# Designing a minibinder against a Saprolegniaceae peptidylprolyl isomerase

The binder covered a largely helical surface on a peptidylprolyl isomerase from Saprolegniaceae, where leucines, alanines and a tryptophan lay among acidic and basic side chains. The 63-residue minibinder met this surface with its second and third helices.

Target sequence: MGILGAKVELAEAWRVDGNAAFQTKQFARAKACYEQGLRLLSCPDMCTLAQAEVEVLRQRLAILHVNTAACHLQDPEMFAATECENHCSKALQLDPSNVKAWYRRSQVYVRVGDMDKAKHDIARATNLEPTNAMLRKEQAHIINLVAAEAKNRKQLYQGAF

Starting binder: MLRSLLKRFGSKAALILDMLDMVETERDWEIYRRFLEKHGATEADLDELEAEFRRRLREAADA

Here is the predicted structure of the unmutated complex.
Amino acid sequence: MGILGAKVELAEAWRVDGNAAFQTKQFARAKACYEQGLRLLSCPDMCTLAQAEVEVLRQRLAILHVNTAACHLQDPEMFAATECENHCSKALQLDPSNVKAWYRRSQVYVRVGDMDKAKHDIARATNLEPTNAMLRKEQAHIINLVAAEAKNRKQLYQGAF
Amino acid sequence: MLRSLLKRFGSKAALILDMLDMVETERDWEIYRRFLEKHGATEADLDELEAEFRRRLREAADA
């Protein structure tokens, strides 16, 4: 087994342990596990790898980023908006079809009050999984928040628009 | 201790020692120990690496 194969296998063991911690609501431990996997698989010389190896790394890194963001969203004491948003964005750079990354970034934007970005991201998630009722319900919720924000802004500025 | 690892793992020995820096808790050591056993580490190899892990852990607690 090559050095990359050893790193991938060990990062998978960290991910499995992180998932177990996540399921028991040990979100600090779960985050630490996922971050160890990210540290192990972050490869500055990725351009020297075969295309199949690059694809495996991109898929594994995207999952670890999305799982790290989930820890932020689940634990209010841990939540750091910029860090959580960066993880979601890294996952989307690696895999633009990652529904969980779009959904979770929309939730970061809801929490910080950027409803236009939240609307954009939840729409991307629903387009990727159009039969997912939870995503459609959240999209409707965000649309209502956008409408409420627009109405309040008009009333505050008294005819500014 | 490093010589024993070089005999068993060849060019991967440096990676194994570098990955030891990622082992911060007892649960982390359990994960890493299983990985090393799967890839041919002897009990002597594991004893040497555990001693180094315990040494690094004590130094981190004192810092």

All structures were models, and every effect on binding is a computed estimate that has not been tested by experiment. A script chose the binder mutations, and each variant was built on the running best and compared with it.

## The rim around target R39, E9 and M1

M22Y+K38Q was predicted to bind more weakly. Binder M22 had rested against target Q36, R39 and L40, with a backbone hydrogen bond to Q36, while binder K38 had formed a salt bridge with target E9. The variant could not be placed reliably. A bulky ring and a lost charge were both plausible causes.

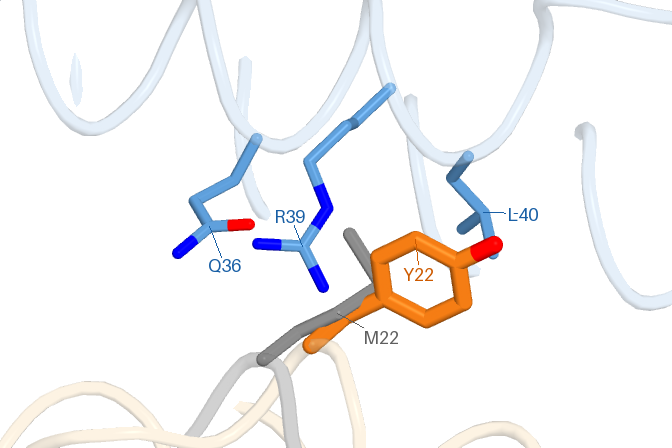
M22Y beside target Q36, R39 and L40, with the old side chain gray, the new one orange and target residues blue. Dashes in these pictures mark polar contacts in a single prediction; the text follows the consensus of the predictions, so the two can differ.

K12D+K38Y also gave weaker predicted binding and an uncertain placement. Binder K12 had donated a hydrogen bond to the backbone of target M1, which aspartate cannot ordinarily do. Both variants so far had removed the charge facing target E9, suggesting that it mattered, although neither isolated it.

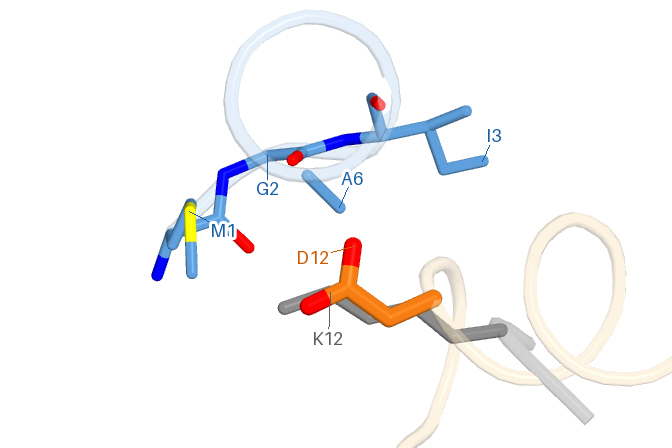
K12D near target M1, I3 and A6, with the variant laid onto the earlier design's pose.

## The center around target L10 and W14, and neighboring K7

M19I+I31T was predicted to bind more tightly and became the running best. Binder I19 kept methionine's contact with target L10 but lost L40. Binder I31 had lain against target A13, W14 and D17; threonine stayed against W14 and hydrogen-bonded to D17. Its methyl and hydroxyl groups plausibly suited this boundary between a ring and an acid.

Elsewhere, binder D18 and E24 gained salt bridges with target K7 and R39, respectively. Binder R27 lost its bridge to target D17 and gained a backbone hydrogen bond to R29. Neither mutation could be credited alone.

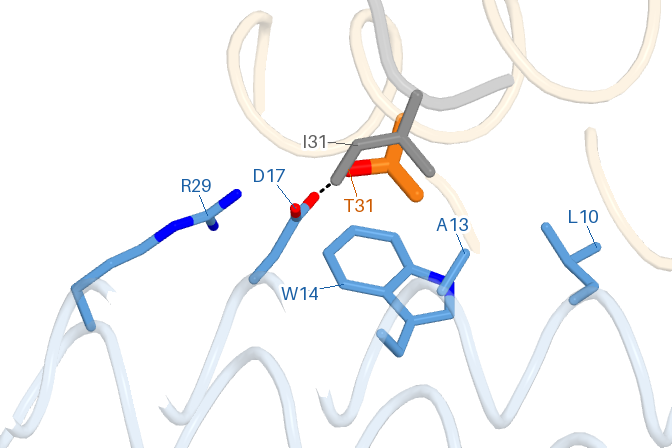
I31T among target L10, A13, W14 and D17.

With A14P+D18E, predicted binding tightened again, and both mutations were carried forward. Binder position 14 had no lasting contact with the target before or after, and E18 kept the salt bridge to target K7. Glutamate's longer reach or proline's rigidity may have helped, but the contacts did not explain the gain.

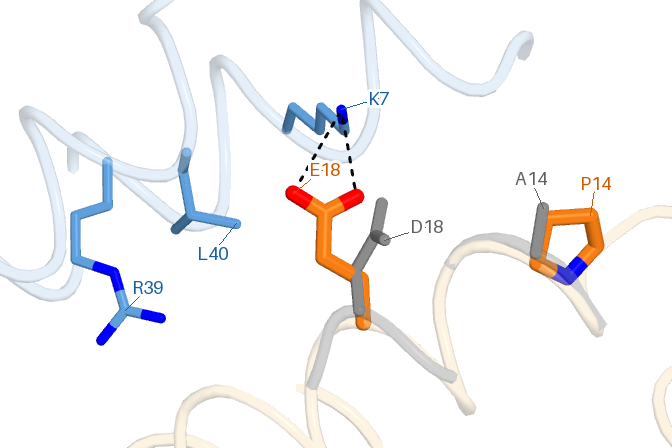
D18E and A14P, shown with target K7, R39 and L40.

I19L was predicted to bind far more weakly. Binder I19 had sat against target L10, whereas the leucine variant had no trustworthy binding geometry. The two side chains are equal in size and similarly hydrophobic, so shape probably mattered. Leucine branches farther from the backbone than isoleucine and lacks the flexibility of the original methionine.

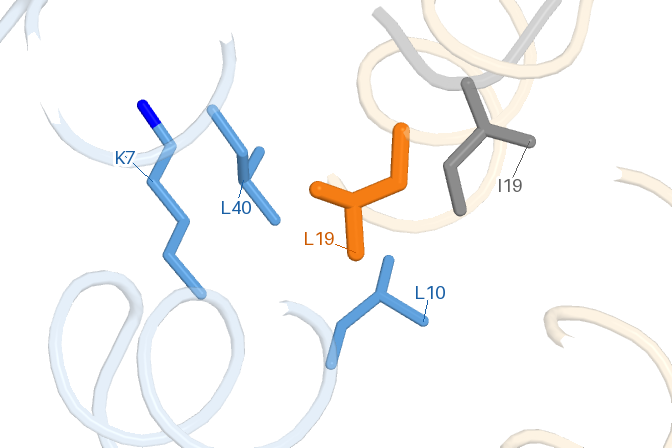
I19L near target K7, L10 and L40.

## Helix 2, between target A6 and R39

The K12L variant was predicted to bind more tightly and replaced the running best. The hydrogen bond to the backbone of target M1 disappeared, and leucine only grazed target A6. Binder L15 gained contact with A6 as well, while binder Y32 lost its packing against target Q36. The old hydrogen bond was evidently dispensable, and a nonpolar neighbor may have helped L15 settle.

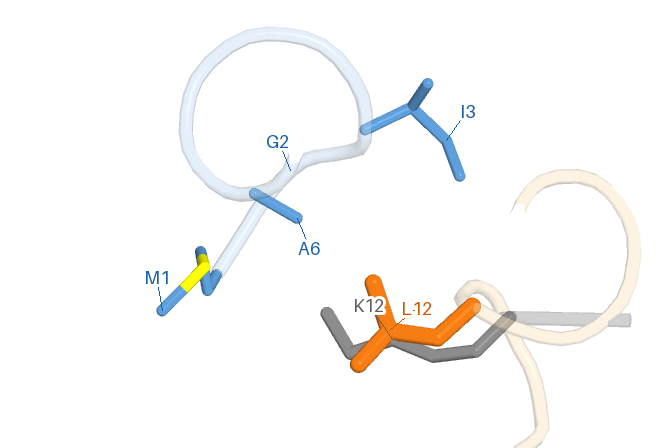
K12L beside target M1, I3 and A6.

For M22V+R34K, the prediction was much weaker binding. Binder M22 had spanned target Q36, R39 and L40, and binder R34 had formed a salt bridge with target D17. The new complex could not be modeled with confidence. Valine is short and less favorable in helices, while lysine keeps the charge but lacks arginine's broad hydrogen-bonding group; either could have contributed.

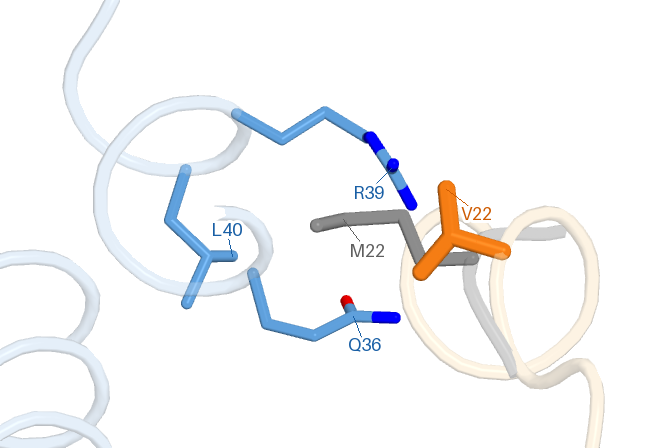
M22V facing target Q36, R39 and L40.

L15V+Y32H was likewise predicted to bind far more weakly. Binder L15 had covered target I3, A6 and K7, but valine reached only I3. Histidine kept tyrosine's contacts with target L10 and W14, including the hydrogen bond to W14, but lost the one to Q36. Binder R27 also lost its backbone bond to target R29. With several losses together, the cause remained open.

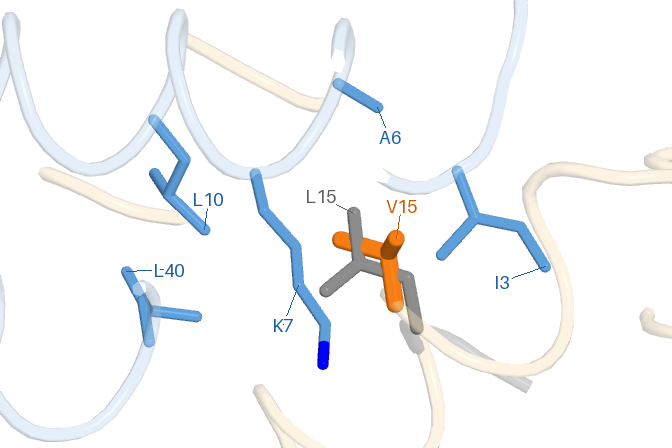
L15V near target I3, A6 and K7.

M22A on its own weakened predicted binding. Alanine hydrogen-bonded through its backbone to target Q36 and R39 and still touched R39, but lost methionine's packing against Q36 and L40. Binder D28 gained a hydrogen bond to target Q36, and binder Y32 lost one to target W14. In this setting, the new bonds apparently did not make up for the losses.

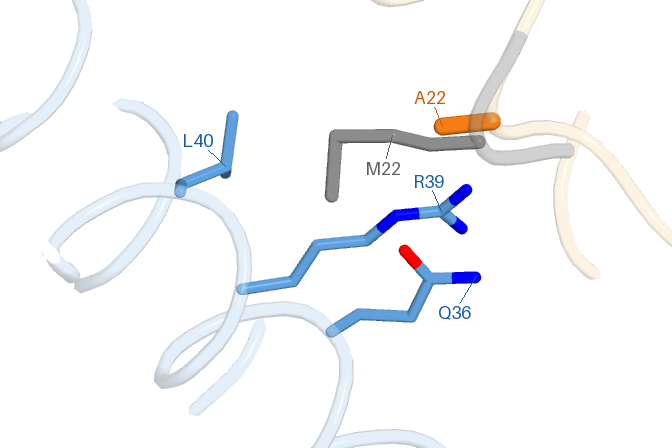
M22A opposite target Q36, R39 and L40.

L12Y+L15N was predicted to bind much more weakly. Binder L12 had only brushed target A6, whereas L15 had covered I3, A6 and K7. No dependable pose emerged. Placing a polar amide against that mostly nonpolar patch may have been costly, though the larger ring at position 12 could also have interfered.

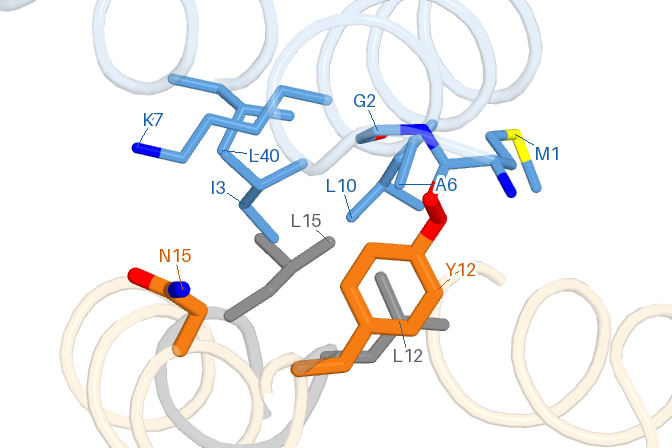
L12Y and L15N near target M1, I3, A6 and K7.

## The edge formed by target R29, Q36 and R39

V23G+R27E was predicted to bind more tightly, and the pair entered the running best. Binder position 23, in a loop, made no persistent target contact as either residue. Binder R27 had hydrogen-bonded to target Q26 and, through a backbone bond, to R29, but had also placed its positive charge close to R29. Glutamate lost those bonds, stayed against R29 and formed a salt bridge with it.

Replacing repulsion with attraction was a likely explanation, although glycine may also have eased the loop. Nearby, binder D28 gained a hydrogen bond to target Q36, while binder M22 lost its packing there.

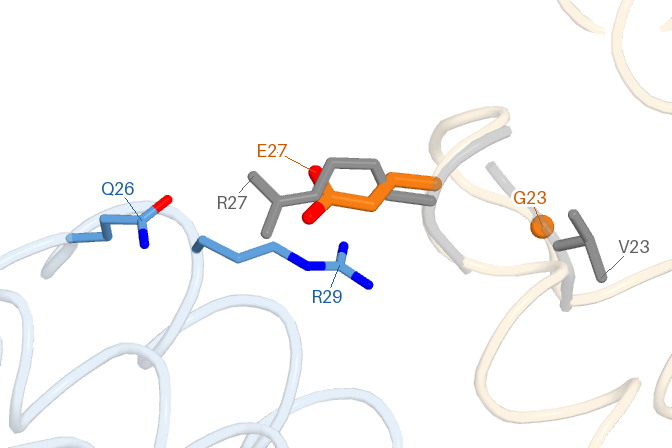
R27E and V23G, shown with target Q26 and R29.

Next came M22A+Y32P, which tightened predicted binding and was carried forward. Binder A22 retained a backbone hydrogen bond to target Q36 and contact with R39, but lost L40 and the backbone bond to R39. Proline kept tyrosine's contact with target W14 while giving up L10 and the hydrogen bond to Q36. Binder E27 gained a backbone bond to target R29, binder F35 regained contact with target A6, and binder E24 lost its bridge to target R39.

M22A alone had been unfavorable in an earlier design, so its effect may have depended on proline or on the intervening mutations. Smaller side chains perhaps let the helices seat differently.

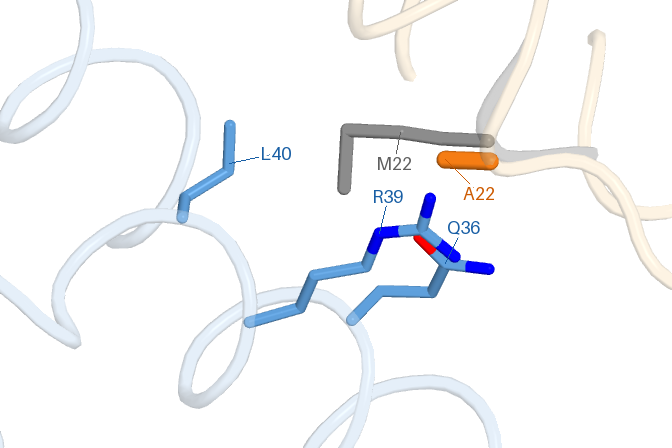
M22A next to target Q36, R39 and L40.

D21A left predicted binding about the same, and the running best was retained. Aspartate and alanine both made only glancing contact with target R39, so the negative charge at binder position 21 apparently contributed little despite the nearby arginine.

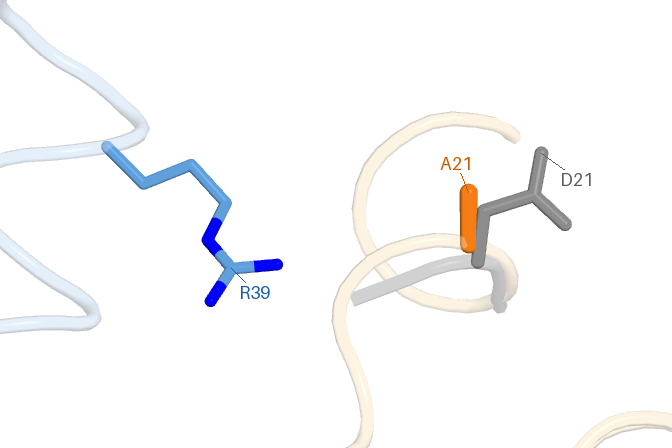
D21A near target R39.

## The face around target W14

D21E+T31M was predicted to bind more weakly. Binder E21 made no lasting contact with the target. Methionine at position 31 touched target L10, A13, W14 and D17, but gave up threonine's hydrogen bond to D17. Binder D28, F35 and H39 lost packing against target W14, A6 and E9, respectively. The longer side chain may have gained its contacts at its neighbors' expense.

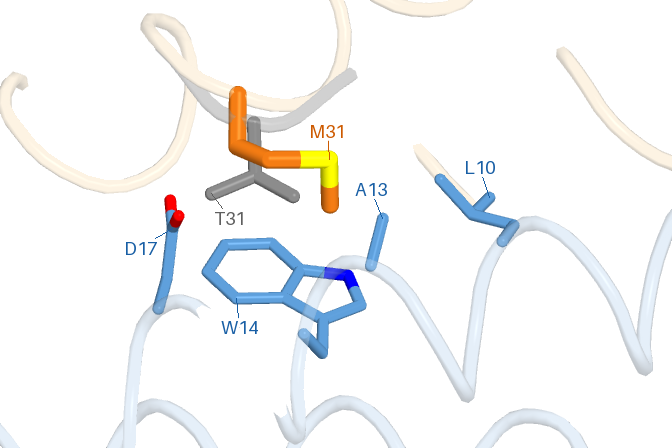
T31M among target L10, A13, W14 and D17.

A large drop in predicted binding followed P32R. Arginine kept the contact with target W14 and added a hydrogen bond to Q36, while binder E27 lost its packing against target R29. These contacts did not readily explain so large a change. A flexible cation may have been unwelcome near target R29 and R39, or proline may have held a useful backbone shape.

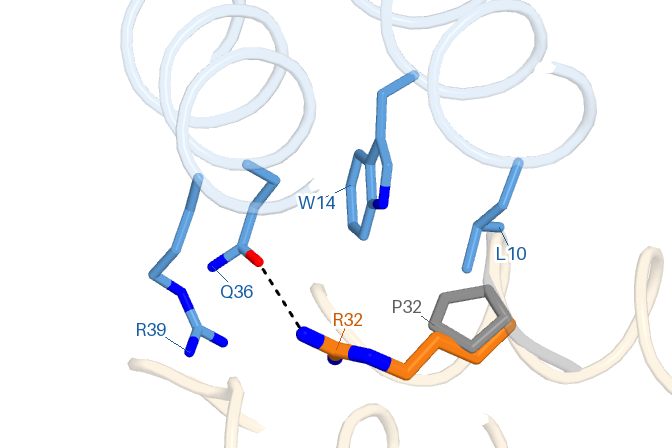
P32R near target W14, Q36 and R39.

L15I+E27V was predicted to bind far more weakly. Binder I15 added target I3 to leucine's contacts with A6 and K7. Binder V27 lost the salt bridge and backbone bond to target R29, lying instead against target W14, A32 and Q36. Binder A22 lost its hold on target Q36 and R39, and binder D28 its packing against target W14. Losing the charge pair may have unsettled this edge, though isoleucine's share was unknown.

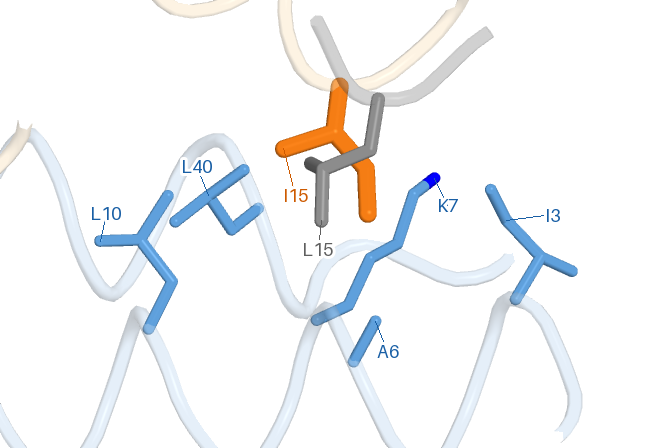
L15I beside target I3, A6 and K7.

## The patch around target A6 and L10

With D21N+F35R, predicted binding was much weaker and the binder's position became uncertain. Binder D21 had only skimmed target R39, while binder F35 had covered target A6, E9 and L10. Since position 21 had tolerated alanine, the likelier cause was replacing an aromatic ring with a charge over mostly nonpolar surface.

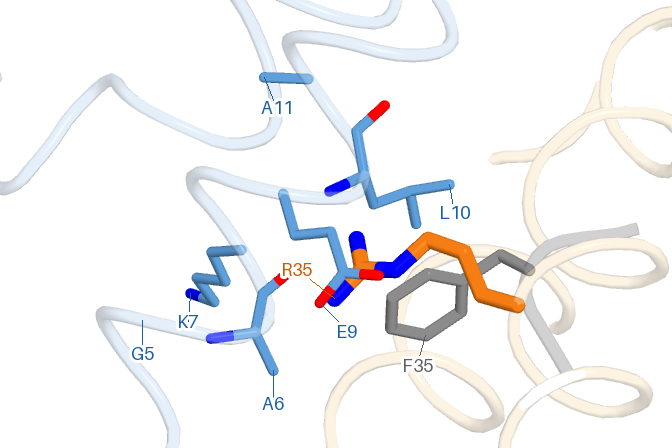
F35R near target A6, E9 and L10, with the variant laid onto the earlier design's pose.

T31Y+F35K was also predicted to bind far more weakly. The binder adopted a different pose, in which Y31 touched target E9 and A13 and hydrogen-bonded to E9, abandoning threonine's contacts with W14 and D17. Binder K35 held none of phenylalanine's contacts. Extra bulk at position 31 and the missing ring at 35 could each have displaced the helix.

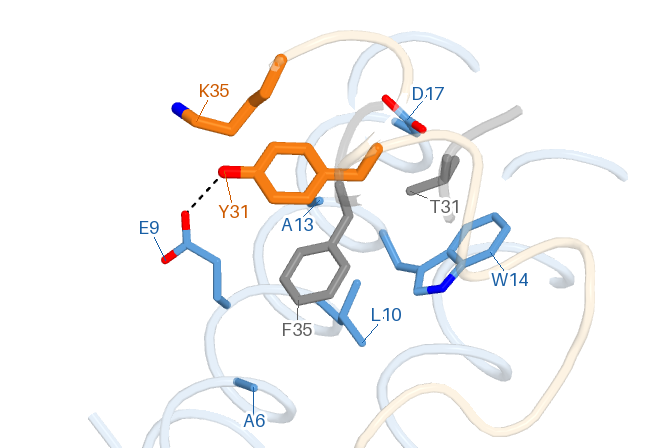
T31Y and F35K, shown with target A6, E9, L10, A13, W14 and D17.

L15V made little difference to predicted binding and was not kept. Leucine had rested against target A6 and K7, whereas valine lightly touched I3, A6, K7 and L10, and binder P14 gained contact with target I3. This tolerance cast suspicion on Y32H in the earlier L15V+Y32H variant, although the surrounding sequence had since changed.

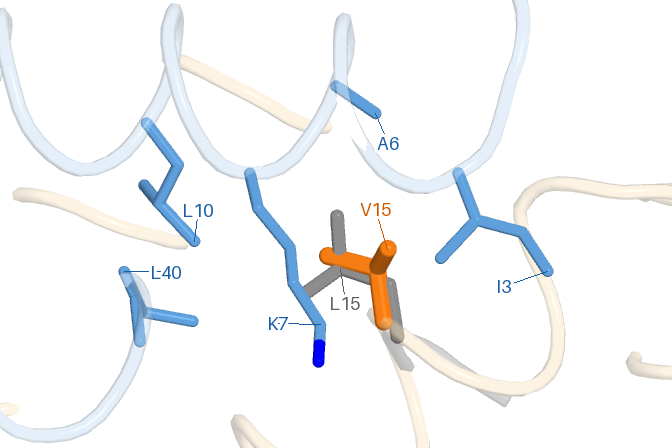
L15V near target I3, A6, K7 and L10.

## What the target asks of a binder

The overall best design carried K12L+A14P+D18E+M19I+M22A+V23G+R27E+I31T+Y32P. It was predicted to bind far more tightly than the starting binder, with a confidently modeled interface.

Final binder: MLRSLLKRFGSLAPLILEILDAGETEEDWETPRRFLEKHGATEADLDELEAEFRRRLREAADA

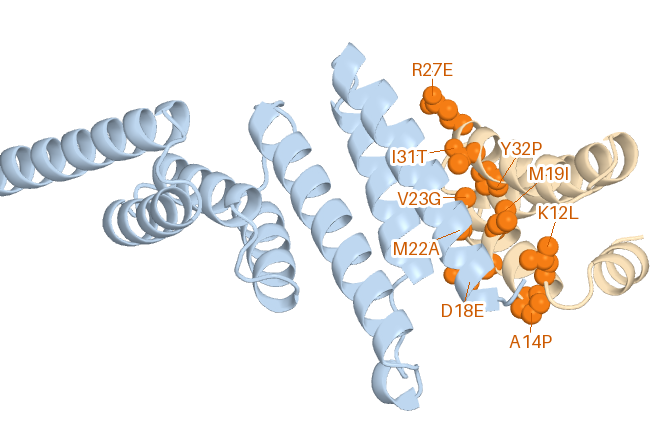
The whole final complex, with the target pale blue, the binder pale orange and side chains that differ from the start shown as orange spheres.

The predictions favored a nonpolar center, with binder L15, I19 and F35 covering target A6 and L10. Position 15 accepted valine, and position 12 did better with leucine than lysine. Beside target W14, the preferred design had compact side chains: T31, whose hydroxyl reached target D17, and P32. Binder A22 maintained the link to target Q36 and R39, but was favored only as part of a combination.

Around this center, the predictions favored complementary charges. Binder E18 faced target K7, binder E27 and D28 faced target R29, binder R34 faced target D17, and binder K38 faced target E9, which binder H39 also hydrogen-bonded. Several of these roles were inferred from contacts or paired mutations only.

The clearest substitutions to avoid were leucine at 19 and arginine at 32. Paired mutations also argued against large side chains at 31, a positive charge at 35, asparagine at 15 and removing the acid at 27. Added contacts alone did not ensure tighter predicted binding; the models favored side chains whose shape and charge suited the target surface and their own neighbors.